Engineer: The target is a rhodanese domain-containing protein from Flavobacteriaceae: MKPIYLGVFLVLLMSCSTFYQDHVTLLEAPEFQKQISESDALQLIDVRTLKEFKEGAITGAVNMNLNDDDFQKQLATLDKEKPVYVYCRTGIRSKDATIIMAENGFEEIYELSGGYRSYKKD

The starting design is a 66-residue minibinder: NEEEEEEEESEAEEMISIIVIIITEIIVTILKLLGFSPETIRKIAYAAFMFLRKLFVKIYRALKNQ

Predicted complex (target, then binder):
Amino acid sequence: MKPIYLGVFLVLLMSCSTFYQDHVTLLEAPEFQKQISESDALQLIDVRTLKEFKEGAITGAVNMNLNDDDFQKQLATLDKEKPVYVYCRTGIRSKDATIIMAENGFEEIYELSGGYRSYKKD
Amino acid sequence: NEEEEEEEESEAEEMISIIVIIITEIIVTILKLLGFSPETIRKIAYAAFMFLRKLFVKIYRALKNQ
């Protein structure tokens, strides 16, 4: 194993706890789909670009692009005491979104493992 | 074409997310070695995370518009 991969791995291990969030639960696509289908007041957030959203999205999703300057302002339209479901294309950008949501007072956050790509396969 | 450009843009945004987290965690590691409290480290880490993410997105968009 190359020393650089070991170094990166060790940094990630030492640092994962910095942004660890008790309020974030990672769900696989079948469970994610089940929970959103059962939700009465669904808060389902697609943090991809508008172009990606227009090309296909999970039914009921609201697009809030993670990289828009007003992303945090858009979060203020949500009820922070109710569950929020968040996804992106592959799960990488939605991880950032969960960090921001947790720091902004969201108490129950569900993230789609593998993003929209895994949801479509299911 | 637009489909190829859209995939490149999505991949760039994912790479920015990865790079920002790695840089932030290096900063955290340094702060831990310097003996800062966990609460102070978390505050600095979040500020760095937010600043770096916005900075790299701006840089990418500026380079794309050349």

Where do they meet?

Analyst: The binder's first helix runs from the target's Lys51 and Glu52, past Arg89 to Asp96, to Ser15 and Phe19. Its second helix covers the target's Ile99, Ile100 and Glu103 and reaches the Asn67 loop. All structures and outcomes here are computed predictions, not laboratory measurements.

Engineer: Do Glu14Gln and Glu25Asn, in the first helix, leave binding intact?

Analyst: No, they are predicted to impair it. Gln14 keeps the hydrogen bond to the target's Thr90 but gives up a negative charge near its arginines. The shorter Asn25 loses Glu25's hydrogen bonding to the target's Ser15. Either could matter.

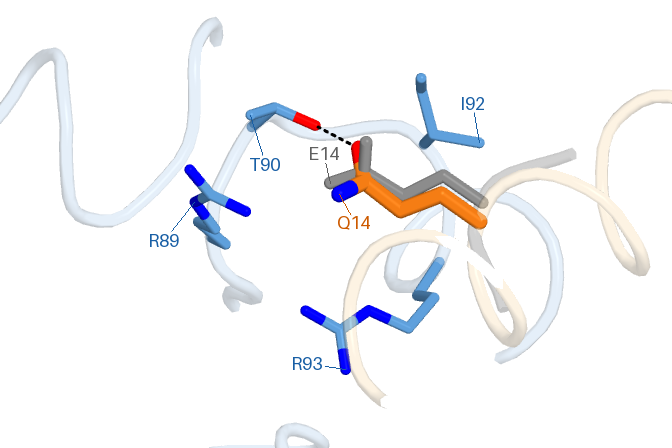
Glu14Gln beside the target's Arg89, Thr90, Ile92 and Arg93, with the old side chain gray, the new one orange and target residues blue. Only one of the repeated predictions is pictured each time, with dashes for its possible hydrogen bonds; the text counts only contacts that most of the models share.

Engineer: Would Glu7Ala make a stronger or weaker candidate?

Analyst: Neither; predicted binding is equivalent. Glu7 only grazes the target's Arg89, so alanine probably has little to lose. The baseline stays.

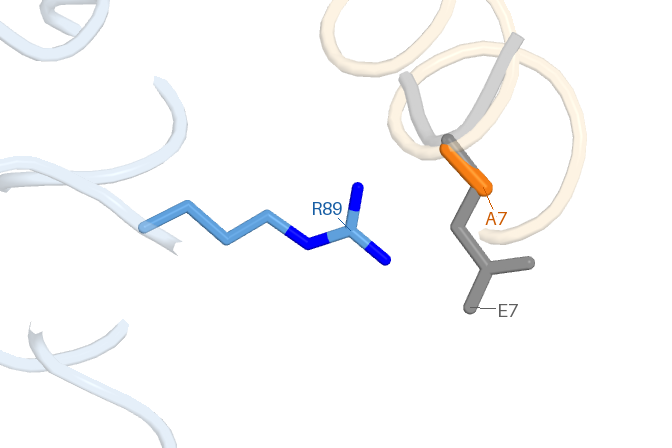
Glu7Ala near the target's Arg89.

Engineer: Are Glu13Ala, Ile21Val and Thr24Gly together worth it?

Analyst: Probably not; binding is predicted to fall. Ala13 escapes the like charge of the target's Glu52 but forfeits a salt bridge to its Arg93. The smaller residues at 21 and 24 nearly let go of the target's Phe19, and glycine may also loosen the helix.

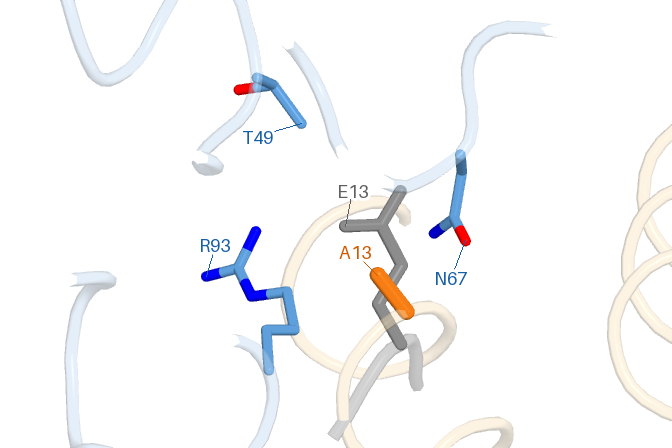
Glu13Ala with the target's Thr49, Asn67 and Arg93.

Engineer: Will the target be bound less tightly after Tyr46Phe, in the second helix?

Analyst: No, about equally tightly in the prediction. The ring still rests on the target's Ile99 and Glu103, and adds Phe19 and Ile100. The hydroxyl seems dispensable, but the baseline is unchanged.

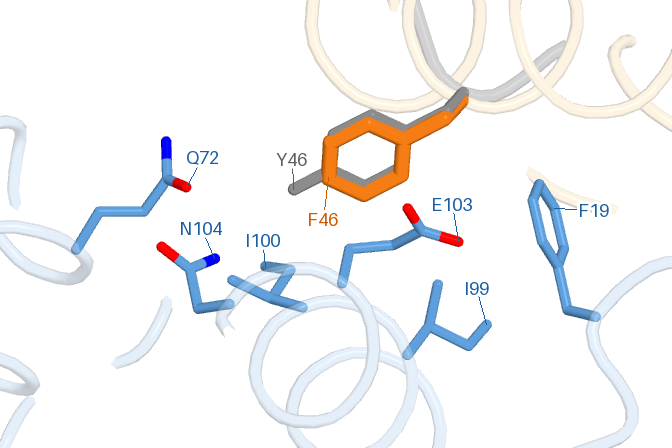
Tyr46Phe among the target's Phe19, Ile99, Ile100 and Glu103.

Engineer: What happens with Glu14Ala, Val28Leu and Val57Lys?

Analyst: Predicted binding deteriorates. Ala14 still touches the target's Ile92 but cannot hydrogen bond to Thr90. Leu28 trades the target's Thr18 for Phe19, and Lys57 hydrogen bonds to its Asn67, where valine only packed. The lost Thr90 bond is a plausible cause, though not isolated.

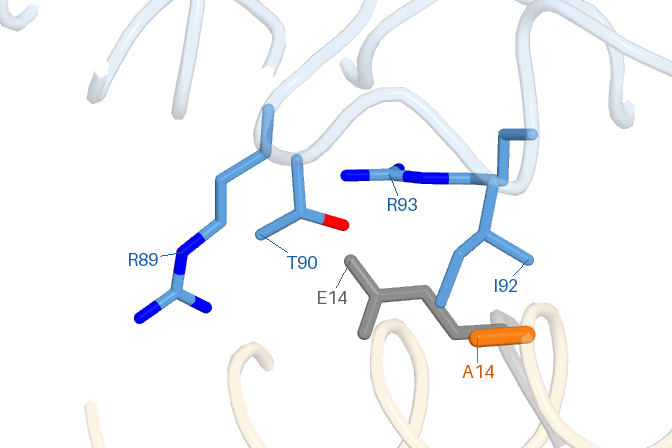
Glu14Ala facing the target's Thr90, Ile92 and Arg93.

Engineer: How does a mutant with Glu6Asn, Glu14Ala and Thr24Ser fare against the baseline?

Analyst: It fares worse in the model. Asn6 replaces a like-charge encounter with the target's Glu55 by a hydrogen bond, and Ser24 keeps contact with its Phe19. Neither looks harmful, so suspicion falls again on Ala14 and the missing bond to the target's Thr90.

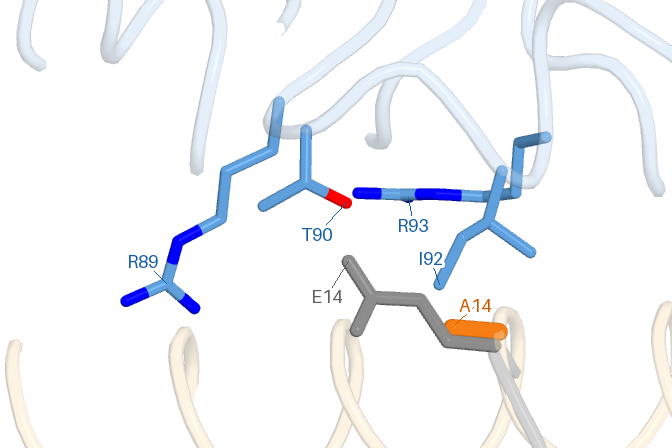
Glu14Ala with the target's Arg89, Thr90, Ile92 and Arg93.

Engineer: Do Ile21Arg and Tyr46Phe leave binding intact?

Analyst: Yes, and they are predicted to improve it. Ile21 lay against the target's Phe19; arginine instead forms a salt bridge with its Asp96, hydrogen bonds to the Ile92 backbone and lies along Lys95. Phe46 keeps the ring's packing. Since Tyr46Phe alone is neutral, the long, positive Arg21 probably drives the gain. Both enter the baseline.

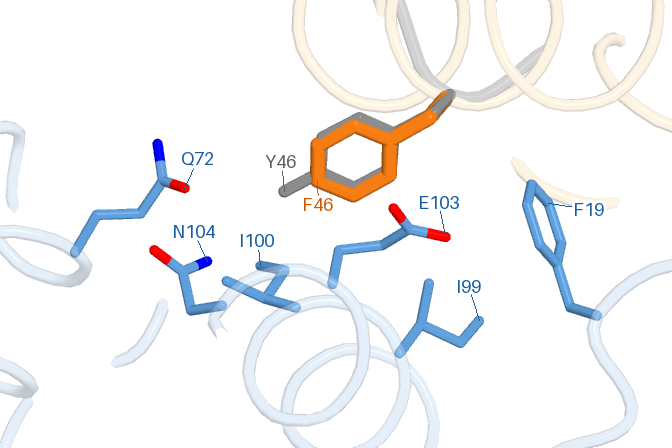
Tyr46Phe beside the target's Ile99, Ile100 and Glu103.

Engineer: Would Glu11Phe with Arg61Glu make a stronger or weaker candidate?

Analyst: Weaker, the prediction suggests. The original residues merely brush the target's Arg89 and Asn67, respectively, and neither replacement makes lasting contact. Glu61 might be repelled by the target's Asp68 and Asp69, but the contacts offer no clear explanation.

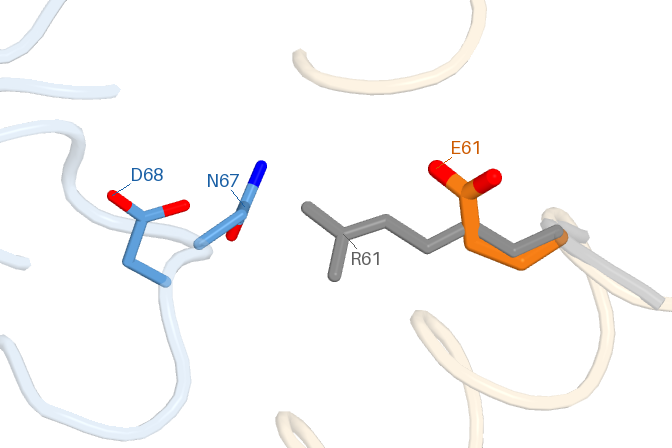
Arg61Glu near the target's Asn67 and Asp68.

Engineer: I'm thinking about Glu6Val, early in the first helix. Worth it?

Analyst: Probably, yes; a gain in binding is predicted. Glu6 touched the target's Lys51 but sat close to its negative Glu55. Valine packs against Lys51, Glu52 and Glu55 without that charge, so relieved repulsion and a snug fit are likely reasons. Val6 is carried forward.

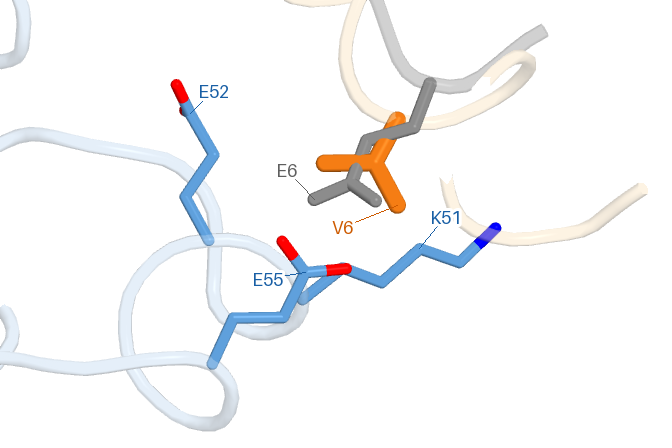
Glu6Val against the target's Lys51, Glu52 and Glu55.

Engineer: Will the target be bound less tightly after Glu13Leu, Glu14Asp and Phe49Met?

Analyst: No, more tightly, according to the model. Leu13 gives up polar bonds to the target's Asn67 and Arg93, but removes an acid near its Glu52. Asp14 loses the bridge to the target's Arg89 while keeping Thr90, Ile92 and Arg93. Met49 stays on the target's Ile99 and Ile100, leaving Phe19 and Asp96. Credit cannot be divided, and all three join the baseline.

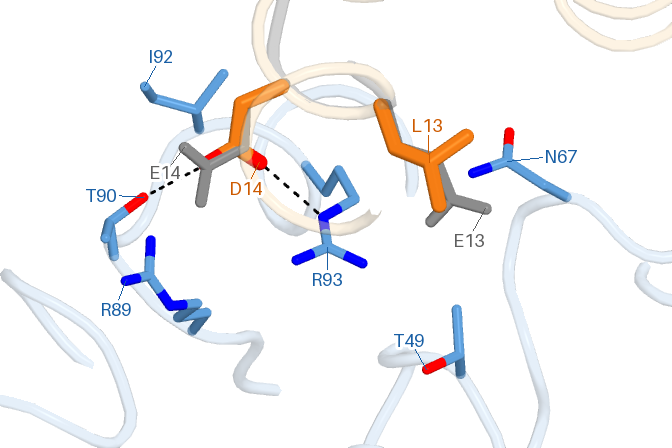
Glu14Asp and Glu13Leu with the target's Thr49, Asn67, Thr90, Ile92 and Arg93.

Engineer: What happens when the binder carries Glu9Ala, Ile18Phe and Glu25Met?

Analyst: Predicted binding declines. Glu9 had little contact to lose. Phe18, though larger than isoleucine, hardly reaches the target's Ile92, and Met25 touches its Ser15 without glutamate's hydrogen bond. Either poorer packing or that lost bond could contribute.

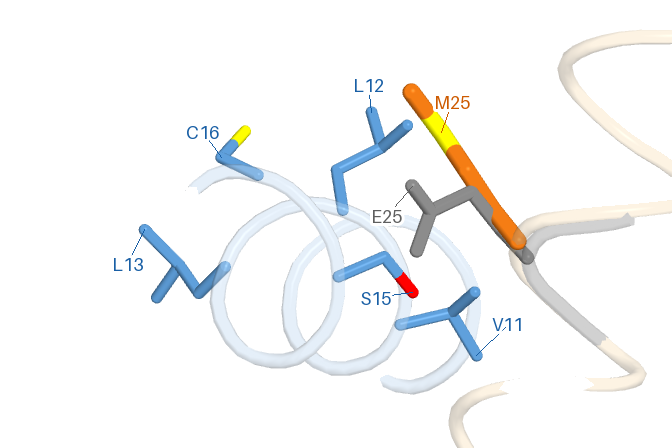
Glu25Met near the target's Leu12 and Ser15.

Engineer: How does Phe46Gln with Arg61Glu compare?

Analyst: It fares far worse in the prediction. Gln46 retains the target's Glu103 but abandons Phe19, Ile99 and Ile100, while Glu61 loses arginine's faint touch on the Asn67 loop. Removing a ring from a hydrophobic patch looks costly, although Arg61Glu also appears in an earlier mutant predicted to be weaker.

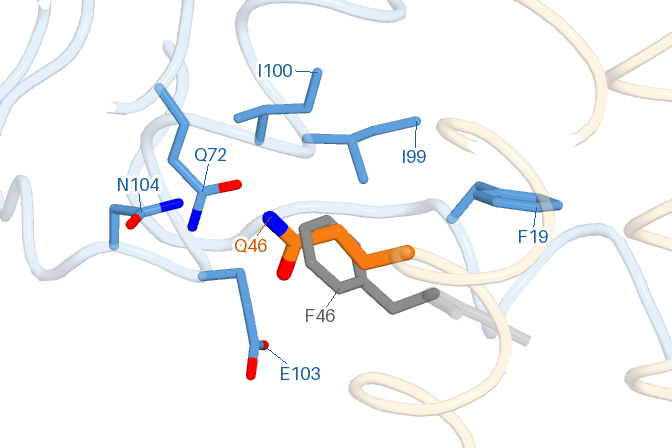
Phe46Gln among the target's Phe19, Ile99, Ile100 and Glu103.

Engineer: Do Leu13Ser, Ser17Gly and Arg42Tyr leave binding intact?

Analyst: No, they are predicted to impair it severely. Ser13 gains a hydrogen bond to the target's Asn67, but Gly17 loses one to its Asp96. Tyr42 hydrogen bonds to the target's Gln21 and Glu103, yet lacks arginine's salt bridge to Glu103 and hold on Tyr20. Those losses, and glycine's flexibility, may add up.

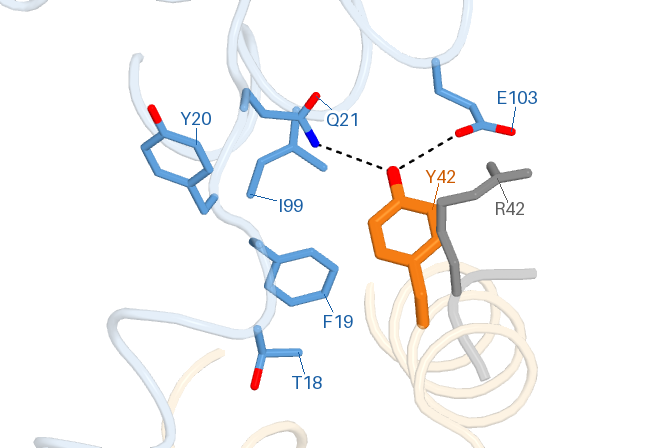
Arg42Tyr with the target's Phe19, Tyr20, Gln21 and Glu103.

Engineer: Would Arg53Asp, in the second helix, be stronger or weaker?

Analyst: Weaker, as modelled. Arg53 packs against the target's Leu66 and hydrogen bonds to its backbone and to Asn67. Aspartate loses all this and puts negative charge near the target's Asp96, so both reach and charge probably matter.

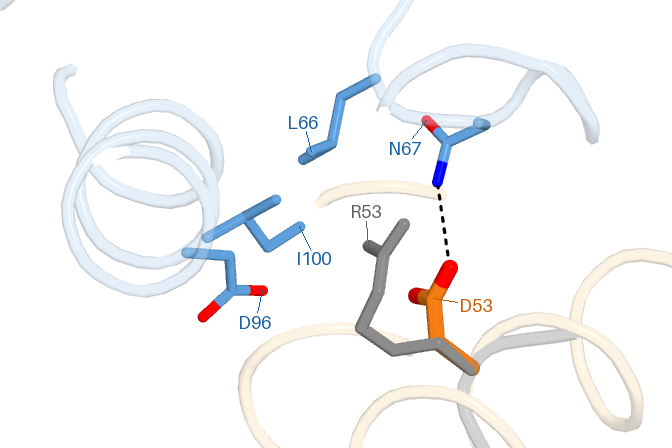
Arg53Asp between the target's Leu66, Asn67 and Asp96.

Engineer: Is Val57Glu, a helical turn further on, worth it?

Analyst: Not for binding; no change is expected. Glutamate leans on the target's Asn67 as valine did, suggesting a tolerant position. The baseline keeps valine.

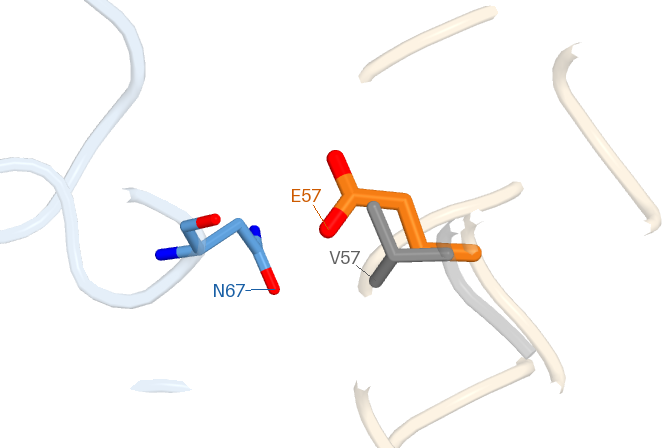
Val57Glu next to the target's Asn67.

Engineer: Will the target be bound less tightly after Val6Tyr and Lys54Val?

Analyst: Yes, far less tightly, by prediction. Tyr6 touches the same target residues as valine, and Val54 loses only lysine's glancing contact with the target's Asp69. Elsewhere, the binder's Glu7 loses a salt bridge to the target's Arg89, and its Arg42 leaves Tyr20. Tyrosine's bulk might shift the binder, but the contacts leave so large a drop unexplained.

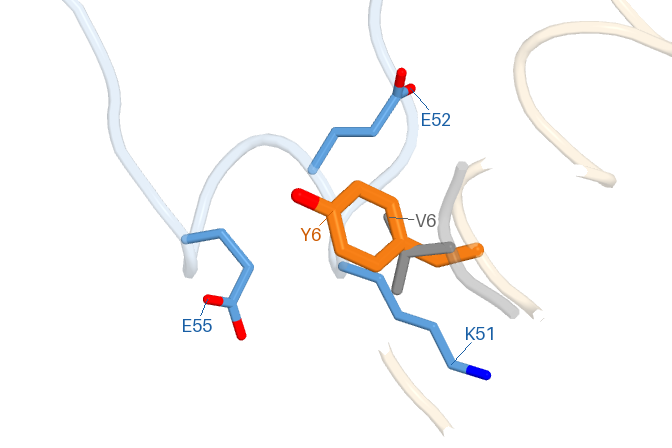
Val6Tyr against the target's Lys51, Glu52 and Glu55.

Engineer: Which design comes out best overall?

Analyst: The one carrying Glu6Val, Glu13Leu, Glu14Asp, Ile21Arg, Tyr46Phe and Phe49Met. It has a confidently modelled interface and is predicted to bind far better than the start: NEEEEVEEESEALDMISIIVRIITEIIVTILKLLGFSPETIRKIAFAAMMFLRKLFVKIYRALKNQ

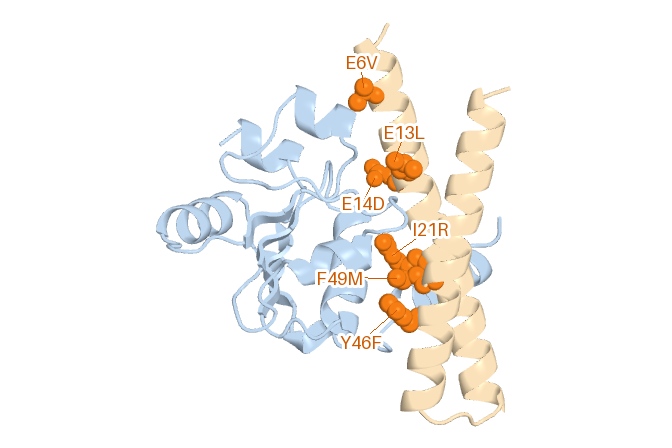
The final complex, with the target pale blue, the binder pale orange and side chains that differ from the start as orange spheres.

Engineer: What does this target want from a binder?

Analyst: On the first helix, the predictions favor a compact, uncharged residue at 6 beside the target's Glu55, an acid at 14 for its Thr90 and Arg93, and arginine at 21 for its Asp96. The binder's Ser17, Ile18 and Glu25 look worth keeping, though they change only alongside other mutations.

On the second helix, they favor an aromatic ring at 46 and a hydrophobic residue at 49 over the target's Ile99 and Ile100, with arginines at 42 and 53 reaching its Glu103 and Leu66 backbone. Position 57 tolerates glutamate.

They argue against acids at 6 and 53, near the target's own. Less certainly, because these mutations come in combinations, they discourage alanine at 14, glutamine at 46, glutamate at 61, a bulky ring at 6 and glycine within the first helix.